# Changing a minibinder against a cupin domain-containing protein

The target is a cupin domain-containing protein from Alphaproteobacteria.

Target sequence: MASRRGRMGGQIRTRPAVAQRRPAGAREIRLPPPAAGVAFPDRCADTAGGCSMDGSVPGAARPGFKLKITKKADSPLVAGRRRFFKYRDLGVADATDGAVRAQVMEAVTGMTEPTGWHVHHCQAQFIYVLKGWVTLEFEDGSQHRMEAGDSGLIPGEMKHNEIATSDDVEILELSVPGPMGTTPCEPPPGMG

Starting binder, a 64-residue minibinder: MIFSFDKPFDELTIDQKGLILMFEMIGLVRQYQAKIDGKDTPEWRKELEKKLKEEFEKFKKPLN

Computed backbone of the complex, before any changes:
């Protein structure tokens, strides 16, 4: 007896249950849940002198933050300062009222030349290599090849230069405060 | 919270808020990478926390 594993039933459900699978090859970075010391704030600013009555997380209230979900498919790559790279905004600057900016830098083409010496006008920038590699040169004469999984904290106003990348590099970049300018500069003394 | 300026968060300047948030995010990212690498132990976390606090204190100095 060839039992069809089927429940019998002849219940033909006309459901458009086509789960719209994302295109193959889409990759999302998995981070720990945002419960570790960072919570979505409520409006605690209007309880001056007192704690929030809804006490959702003791001592973790952060007024001014908004929920922001940014899906990769809805976040277009936009040109940056150099044509080698495009950037995908992650919505964090808006969500934190300008306290932090977060974006992913992606290679468009291989670098044909270094980006040139420059500084970032910020307090600090943090980078985390998601894919590929980048070689950085800093004003103290050091060079660092950073590969996927490597991270760096770059103080603002520190001269540095991207010497080379892989053709497929992807880098998570955070900067504080959110708005960040970049200014080309002369090479450090003794290096140019 | 191991990163603070000795006043409530909502009284901080935007630069101060950003610095705290960045160091919290750095900690999460580095811990995540350590878990992937099989290196996440209590001792490693204590050392990470110590290093991040030392770095944070360097950035606490004069805000421009």
């Amino acid at each position: 007896m060839a039992s069809r594993r089927g429940r019998m039933g002849g219940q033909i459900r006309t459901r458009p249950a086509v789960a719209q699978r994302r295109p193959a090859g889409a990759r999302e970075i998995r981070l720990p849940p945002p419960a570790a010391g960072v919570a979505f704030p409520d409006r605690c600013a209007d309880t001056a002198g007192g704690c929030s009555m809804d006490g959702s997380v003791p001592g973790a209230a952060r007024p001014g933050f908004k929920l922001k979900i940014t899906k990769k498919a809805d976040s277009p790559l936009v040109a940056g300062r150099r044509r080698f790279f495009k950037y995908r905004d992650l919505g964090v600057a808006d969500a934190t009222d300008g306290a932090v900016r977060a974006q992913v830098m992606e290679a468009v083409t291989g670098m044909t030349e270094p980006t040139g010496w420059h500084v970032h006008h910020c307090q600090a920038q943090f980078i985390y290599v998601l894919k590929g590699w980048v070689t950085l040169e800093f004003e103290d004469g050091s060079q660092h090849r950073m590969e996927a999984g490597d991270s760096g904290l770059i103080p603002g106003e520190m001269k540095h230069n991207e010497i080379a990348t892989s053709d497929d590099v992807e880098i998570l970049e955070l900067s504080v405060p959110g708005p960040m300018g970049t200014t080309p500069c002369e090479p450090p003394p003794g290096m140019g | 919270m191991i990163f603070s300026f000795d006043k409530p968060f909502d009284e901080l300047t935007i630069d101060q808020k950003g610095l705290i948030l960045m160091f919290e995010m750095i900690g999460l990212v580095r811990q995540y990478q350590a878990k992937i690498d099989g290196k996440d132990t209590p001792e490693w976390r204590k050392e990470l926390e110590k290093k991040l606090k030392e770095e944070f204190e360097k950035f606490k100095k004069p805000l421009n």

The structures here are computed models, and each verdict on binding comes from those models and how confident their interfaces look, not from an experiment.

## L19Y

The first mutant changes L19, in the binder's first helix, to tyrosine. In the starting design, which serves as the first baseline, the leucine packs against Q123 of the target. The L19Y mutant is predicted to bind the target much less tightly than the baseline, which stays as it was. The model gives Y19 no reliable placement, so there are no new contacts to read. Tyrosine is bulkier than leucine and carries a hydroxyl, and this spot may not have room for it.

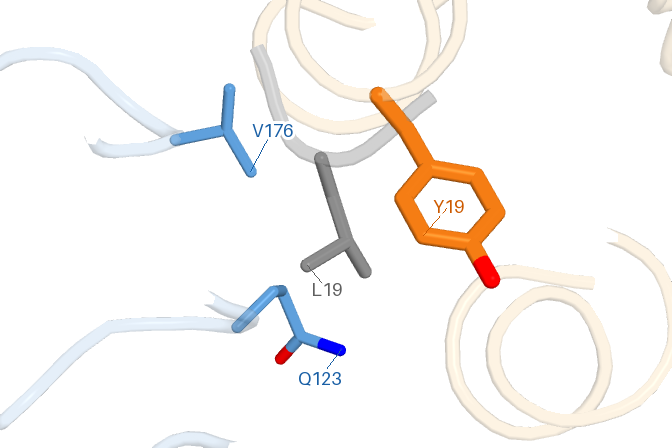
Close-up of L19Y, with the old side chain in gray, the new one in orange and target residues Q123 and V176 in blue. Each close-up shows one of several predicted models, with close polar atoms joined by dashes; a bond that most other predictions lack is treated as absent in the text.

## M22L

M22, also in helix 1, becomes leucine. The methionine lies across a broad patch of the target, touching A124, Q125, F126, L174, S175 and V176. With M22L in place, the target is predicted to be engaged better than by the baseline, so L22 is carried forward. The binder shifts in the model, and L22 packs on L174 and V176 only. Both side chains are nonpolar, so the greasy character of the contact survives, but the shorter contact list does not explain the gain.

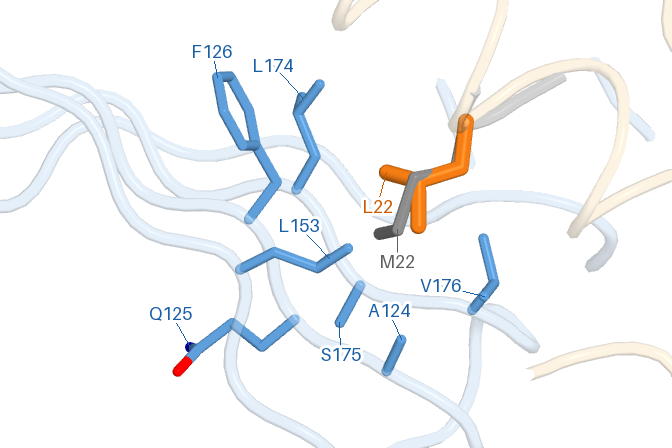
Close-up of M22L, with target residues A124, Q125, F126, L153, L174, S175 and V176.

## F9A + D15E

This mutant carries two changes. F9, in the loop before helix 1, packs on the target's R62 and F65 and becomes alanine. D15, near the start of helix 1, only grazes Q123 and P177 and becomes glutamate. The pair is predicted to destabilize the complex relative to the baseline, and neither change is kept. A9 has no lasting contact with the target, while E15 now packs on P177. The salt bridge from the binder's E24 to the target's R62 also disappears. Alanine is too small to replace the phenyl ring's packing, which probably contributes, but the two changes cannot be separated here.

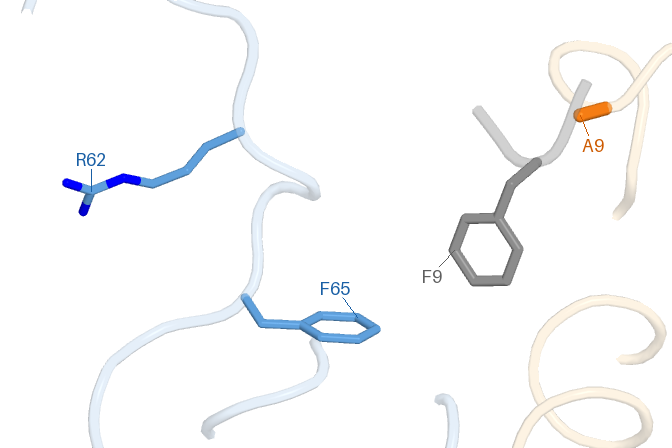
Close-up of F9A, with target residues R62 and F65.

## D15T

Here D15 changes alone, to threonine. In the baseline the aspartate makes only slight contact with Q123 and P177. The D15T mutant is predicted to bind the target more tightly than the baseline, and T15 is carried forward. The pose moves, and T15 packs on Q123. Threonine removes a negative charge and offers a methyl group for packing, which may suit this spot better.

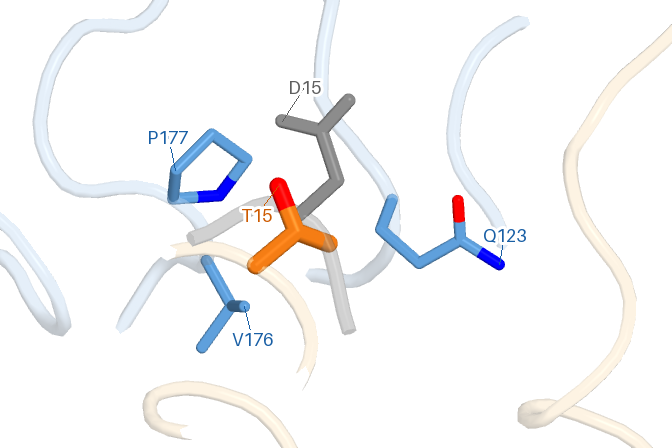
Close-up of D15T, with target residues Q123, V176 and P177.

## M1S + F59S

Two changes again, both to serine. M1, at the binder's flexible start, packs on the target's M53. F59, in helix 2, packs on A124, L153 and P155, and its backbone hydrogen-bonds to Q123. With both serines in place, the target is predicted to be engaged far worse than by the baseline, which is retained. Neither serine is placed reliably. Serine is small and polar, so losing the large aromatic F59 is a plausible main cause, though the pair does not prove it.

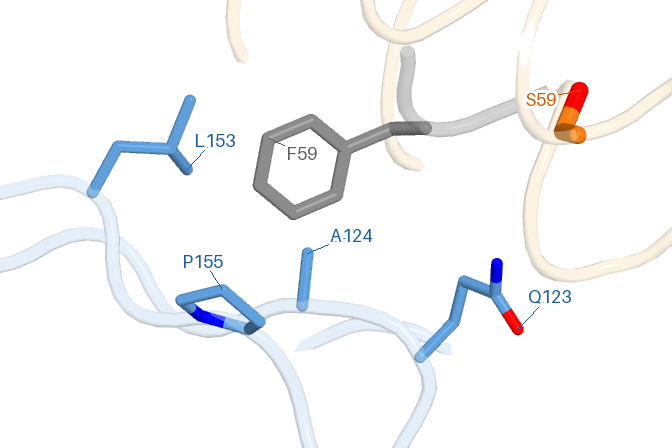
Close-up of F59S laid onto the earlier design's pose, with target residues Q123, A124, L153 and P155.

## M1W + F9E

M1 becomes tryptophan and F9 becomes glutamate. Before the changes, M1 packs on M53 of the target, and F9 on R62 and F65. The model expects this pair to weaken the complex, and the baseline stands. Neither new side chain holds a steady contact with the target. E24 loses its salt bridge to R62, and new contacts elsewhere, from Q33 to Y128, E55 to L153 and F59 to I154, do not make up for it. Glutamate cannot supply the aromatic packing that F9 gave, a likely part of the loss, but W1 may share the blame.

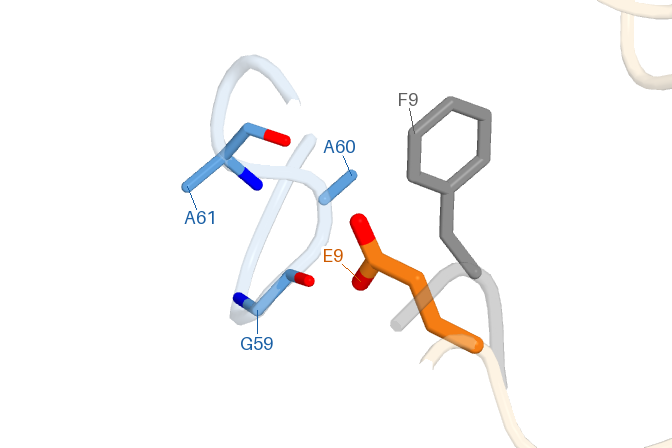
Close-up of F9E, with the old binder laid onto the new pose and target residues G59, A60 and A61.

## V29I + A34G

Both changes are in helix 1. V29 packs on the target's F126 and Y128 and becomes isoleucine, while A34, which has no steady target contact, becomes glycine. The double mutant is predicted to bind more tightly than the baseline, and both changes are carried forward. I29 keeps the same two aromatic partners, G34 still touches nothing, and after a shift in pose the binder's E55 packs on L153. Isoleucine's extra bulk may fill the space beside F126 and Y128 a little better, but the share owed to each change is unknown.

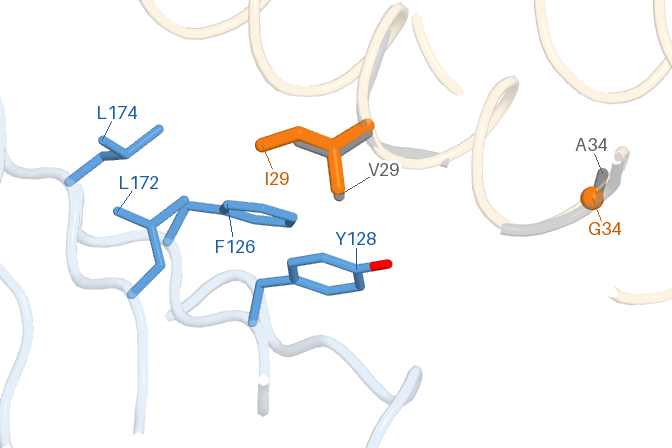
Close-up of V29I + A34G, with the old binder laid onto the new pose and target residues F126, Y128, L172 and L174.

## L22P

L22, now part of the baseline, packs on L174 and V176 and is changed to proline. With L22P in place, the target is predicted to be engaged far worse than by the baseline, so the leucine stays. P22 has no dependable position in the model. Proline tends to disrupt helices, and this residue sits within helix 1, so the damage probably goes beyond one lost side chain.

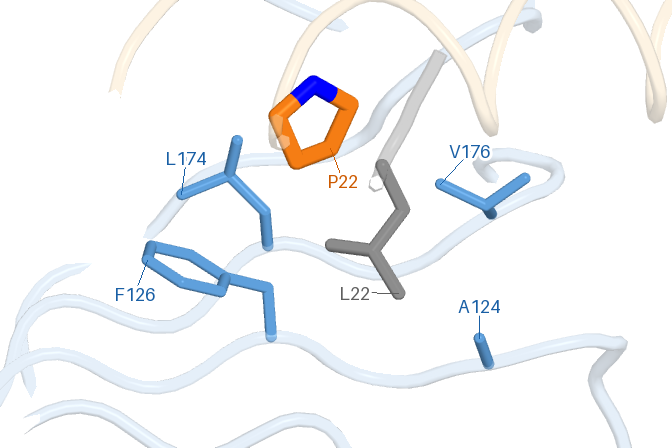
Close-up of L22P, with target residues A124, F126, L174 and V176.

## L21N

L21, in helix 1, packs on the target's F65, T96 and V100, and it becomes asparagine. The change is predicted to leave binding about level with the baseline, and L21 is kept. In a shifted pose, N21 still packs on F65 and forms a hydrogen bond to R62, while T96 and V100 drop out. The polar contact may offset the lost nonpolar packing.

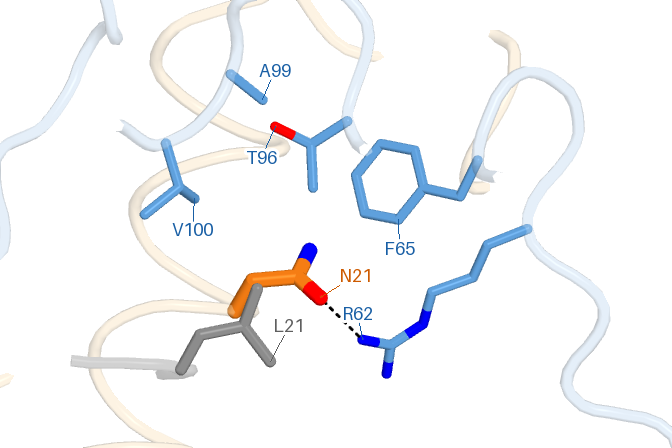
Close-up of L21N, with target residues R62, F65, T96, A99 and V100.

## F23Y

F23, in helix 1, packs on L153 of the target and becomes tyrosine. The F23Y mutant is expected to bind less tightly than the baseline, which does not change. Y23 now only skims L153. R30 gains a hydrogen bond to S151 and Q33 packs on Y128, but E55 loses L153, and F59 loses both its packing on P155 and its backbone hydrogen bond to Q123. The ring is still aromatic, so the added polar hydroxyl is the likely problem beside a greasy leucine.

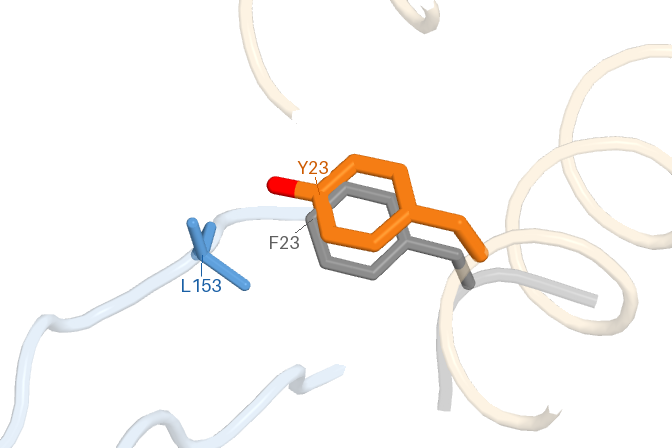
Close-up of F23Y, with target residue L153.

## T15S

T15, gained earlier, packs on Q123 and becomes serine. This is predicted to destabilize the complex, and threonine remains in the baseline. S15 makes only faint contact with Q123 and P177. Around it, L19 loses V176, L21 loses T96 and L63 loses G156, against new packing of L28 on F40 and Q33 on Y128. Serine keeps the hydroxyl but lacks threonine's methyl, which suggests that the methyl matters.

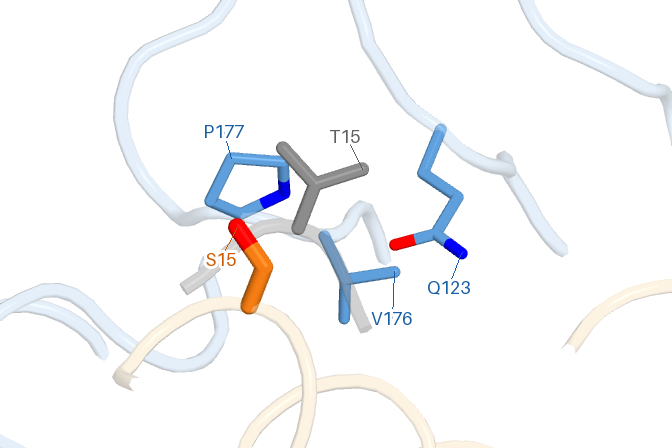
Close-up of T15S, with target residues Q123, V176 and P177.

## Y32N

Y32, toward the end of helix 1, makes slight contact with the target's Y128 and becomes asparagine. The mutant is predicted to bind as well as the baseline, and Y32 is kept. N32 has no steady contact, and the pose shifts. With so little contact to lose, a neutral result is unsurprising.

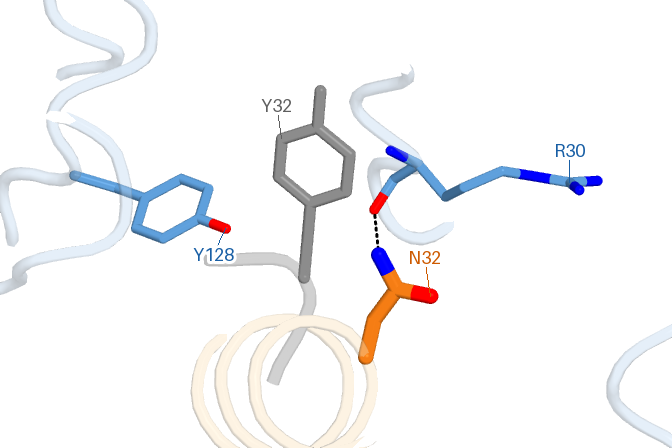
Close-up of Y32N, with target residues R30 and Y128.

## K35T

K35, near the end of helix 1, has no steady target contact and becomes threonine. With K35T in place, the target is predicted to be engaged about as well as before, and the baseline stands. T35 touches nothing either, so the side chain appears to matter little to the interface.

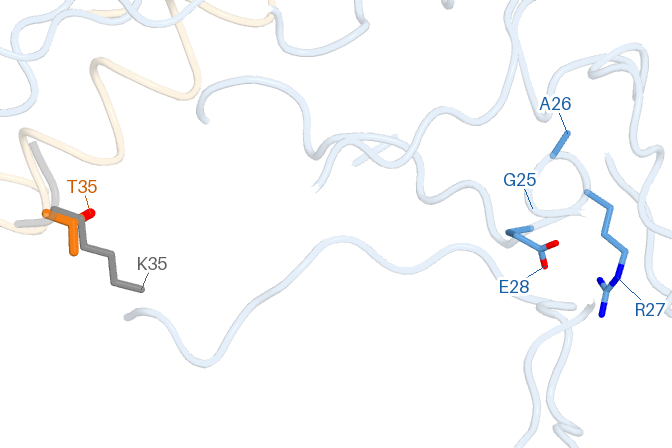
Close-up of K35T, with target residues G25, A26, R27 and E28.

## L19N

Position 19 is changed again, this time to asparagine. In the current baseline, L19 packs on both Q123 and V176. The change is predicted to destabilize the complex severely, and leucine stays. N19 only just reaches those two residues. Nearby, F9 loses R62, I14 loses G98 and T15 loses Q123. Asparagine is polar and packs poorly against a nonpolar residue such as V176, which may be why the loss is large.

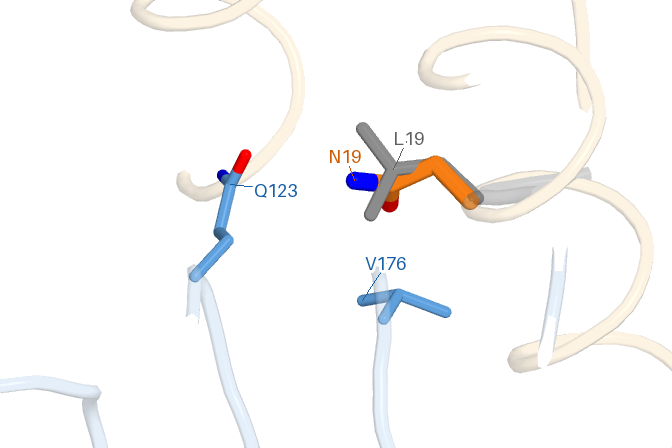
Close-up of L19N, with the old binder laid onto the new pose and target residues Q123 and V176.

## T15Y + I29S

T15, packed on Q123, becomes tyrosine, and I29, packed on F126 and Y128, becomes serine. The double mutant is predicted to bind far less tightly than the baseline, and neither change is kept. Neither new side chain is placed with confidence. Tyrosine may be too large at 15, and serine too small and polar at 29, but the result does not say which matters more.

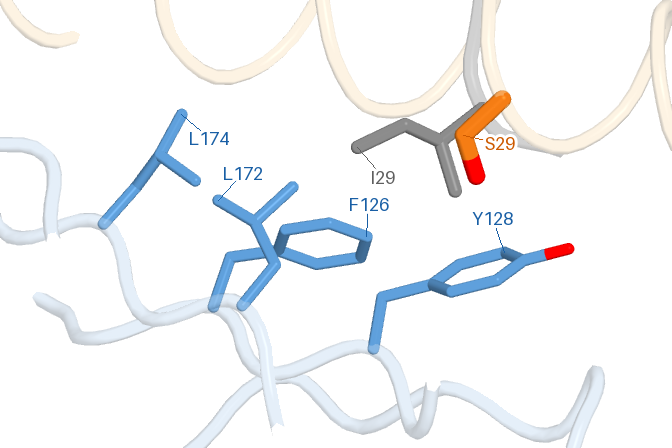
Close-up of I29S, with target residues F126, Y128, L172 and L174.

## M1V

M1 now only grazes the target's P34, and it becomes valine. The mutant is predicted to engage the target as well as the baseline, which is left alone. V1 has no steady contact, and the pose shifts. One weak contact at the chain's end seems to be dispensable.

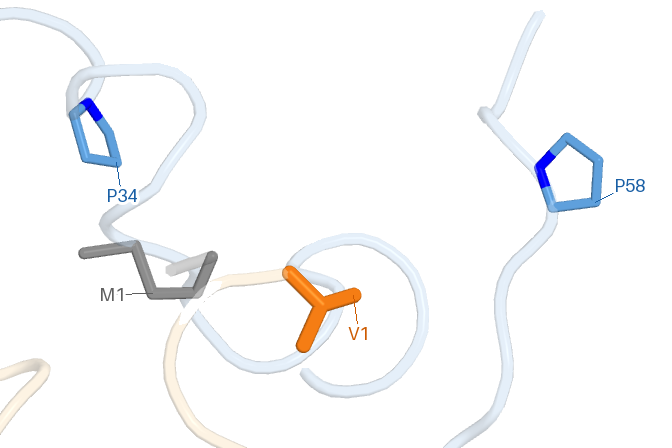
Close-up of M1V, with target residues P34 and P58.

## F9I + L19A

F9, packed on R62 and F65, becomes isoleucine, while L19, packed on Q123 and V176, becomes alanine. Together they are predicted to destabilize the complex severely, and the baseline keeps both original residues. I9 merely brushes P63, and A19 V176. T15 loses Q123, F23 loses L153, and E24 loses its salt bridge to R62; new packing by Q33 on Y128 and F59 on Q123 does not compensate. Both replacements are smaller than the originals, so lost packing is a reasonable explanation, with the shares unresolved.

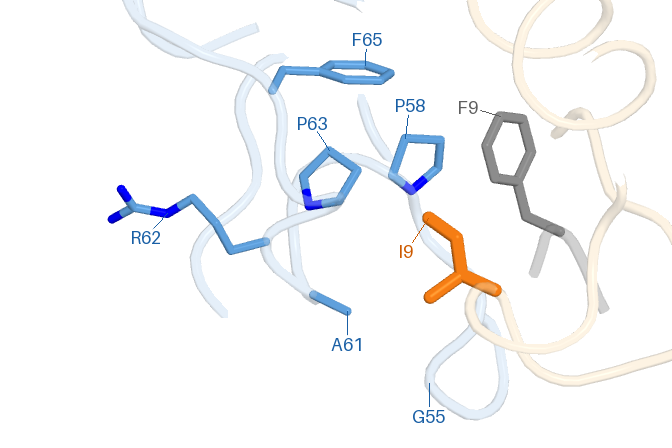
Close-up of F9I, with target residues G55, P58, A61, R62, P63 and F65.

## L19H

L19 becomes histidine, again from a baseline in which it packs on Q123 and V176. The L19H mutant is predicted to bind about as well as the baseline, and leucine is retained. H19 gives up the packing and hydrogen-bonds to Q123. The backbone hydrogen bonds to Q123 move from F59 and K61 to K60, L63 lets go of Q123, and P62 packs on G156 and E157. The new polar contact may offset the lost packing.

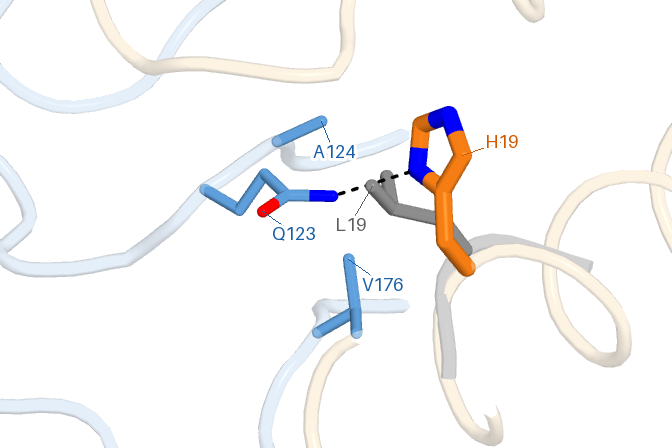
Close-up of L19H, with target residues Q123, A124 and V176.

## The resulting design

The best design overall is the baseline that carries M22L, D15T, V29I and A34G. It is predicted to bind far better than the starting design, with a confidently modelled interface.

Final binder: MIFSFDKPFDELTITQKGLILLFEMIGLIRQYQGKIDGKDTPEWRKELEKKLKEEFEKFKKPLN

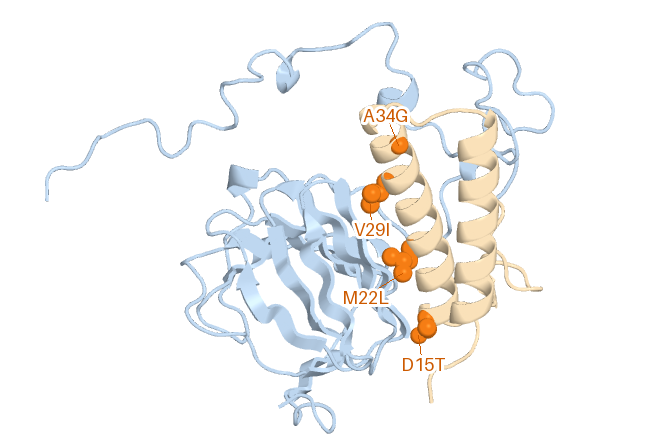
The whole final complex, with the target in pale blue, the binder in pale orange and the side chains that differ from the start as orange spheres.

## What this target wants from a binder

The predictions favor a mostly nonpolar helix 1 laid against the target. Position 22 wants leucine, facing L174 and V176, and should not be proline. Position 23 wants phenylalanine against L153, since even an added hydroxyl costs binding. Isoleucine at 29 suits F126 and Y128, although its gain came together with A34G.

Near Q123, position 15 favors threonine over aspartate or serine. Position 19 favors leucine; histidine is tolerated, but tyrosine and asparagine are heavily penalized. Position 21 accepts leucine or asparagine.

F9, beside R62 and F65, and F59, beside A124, L153 and P155, look worth keeping as large aromatics. That advice is less certain, because each was only ever changed along with another residue. E24's salt bridge to R62 also looks useful, though it was never tested directly.

Positions 1, 32 and 35 make little contact in the final baseline, and the single changes tried there were neutral, so they look like the freer places to vary. What to avoid is small or polar replacements where the helix packs on nonpolar residues, unless the new side chain gains a polar partner of its own.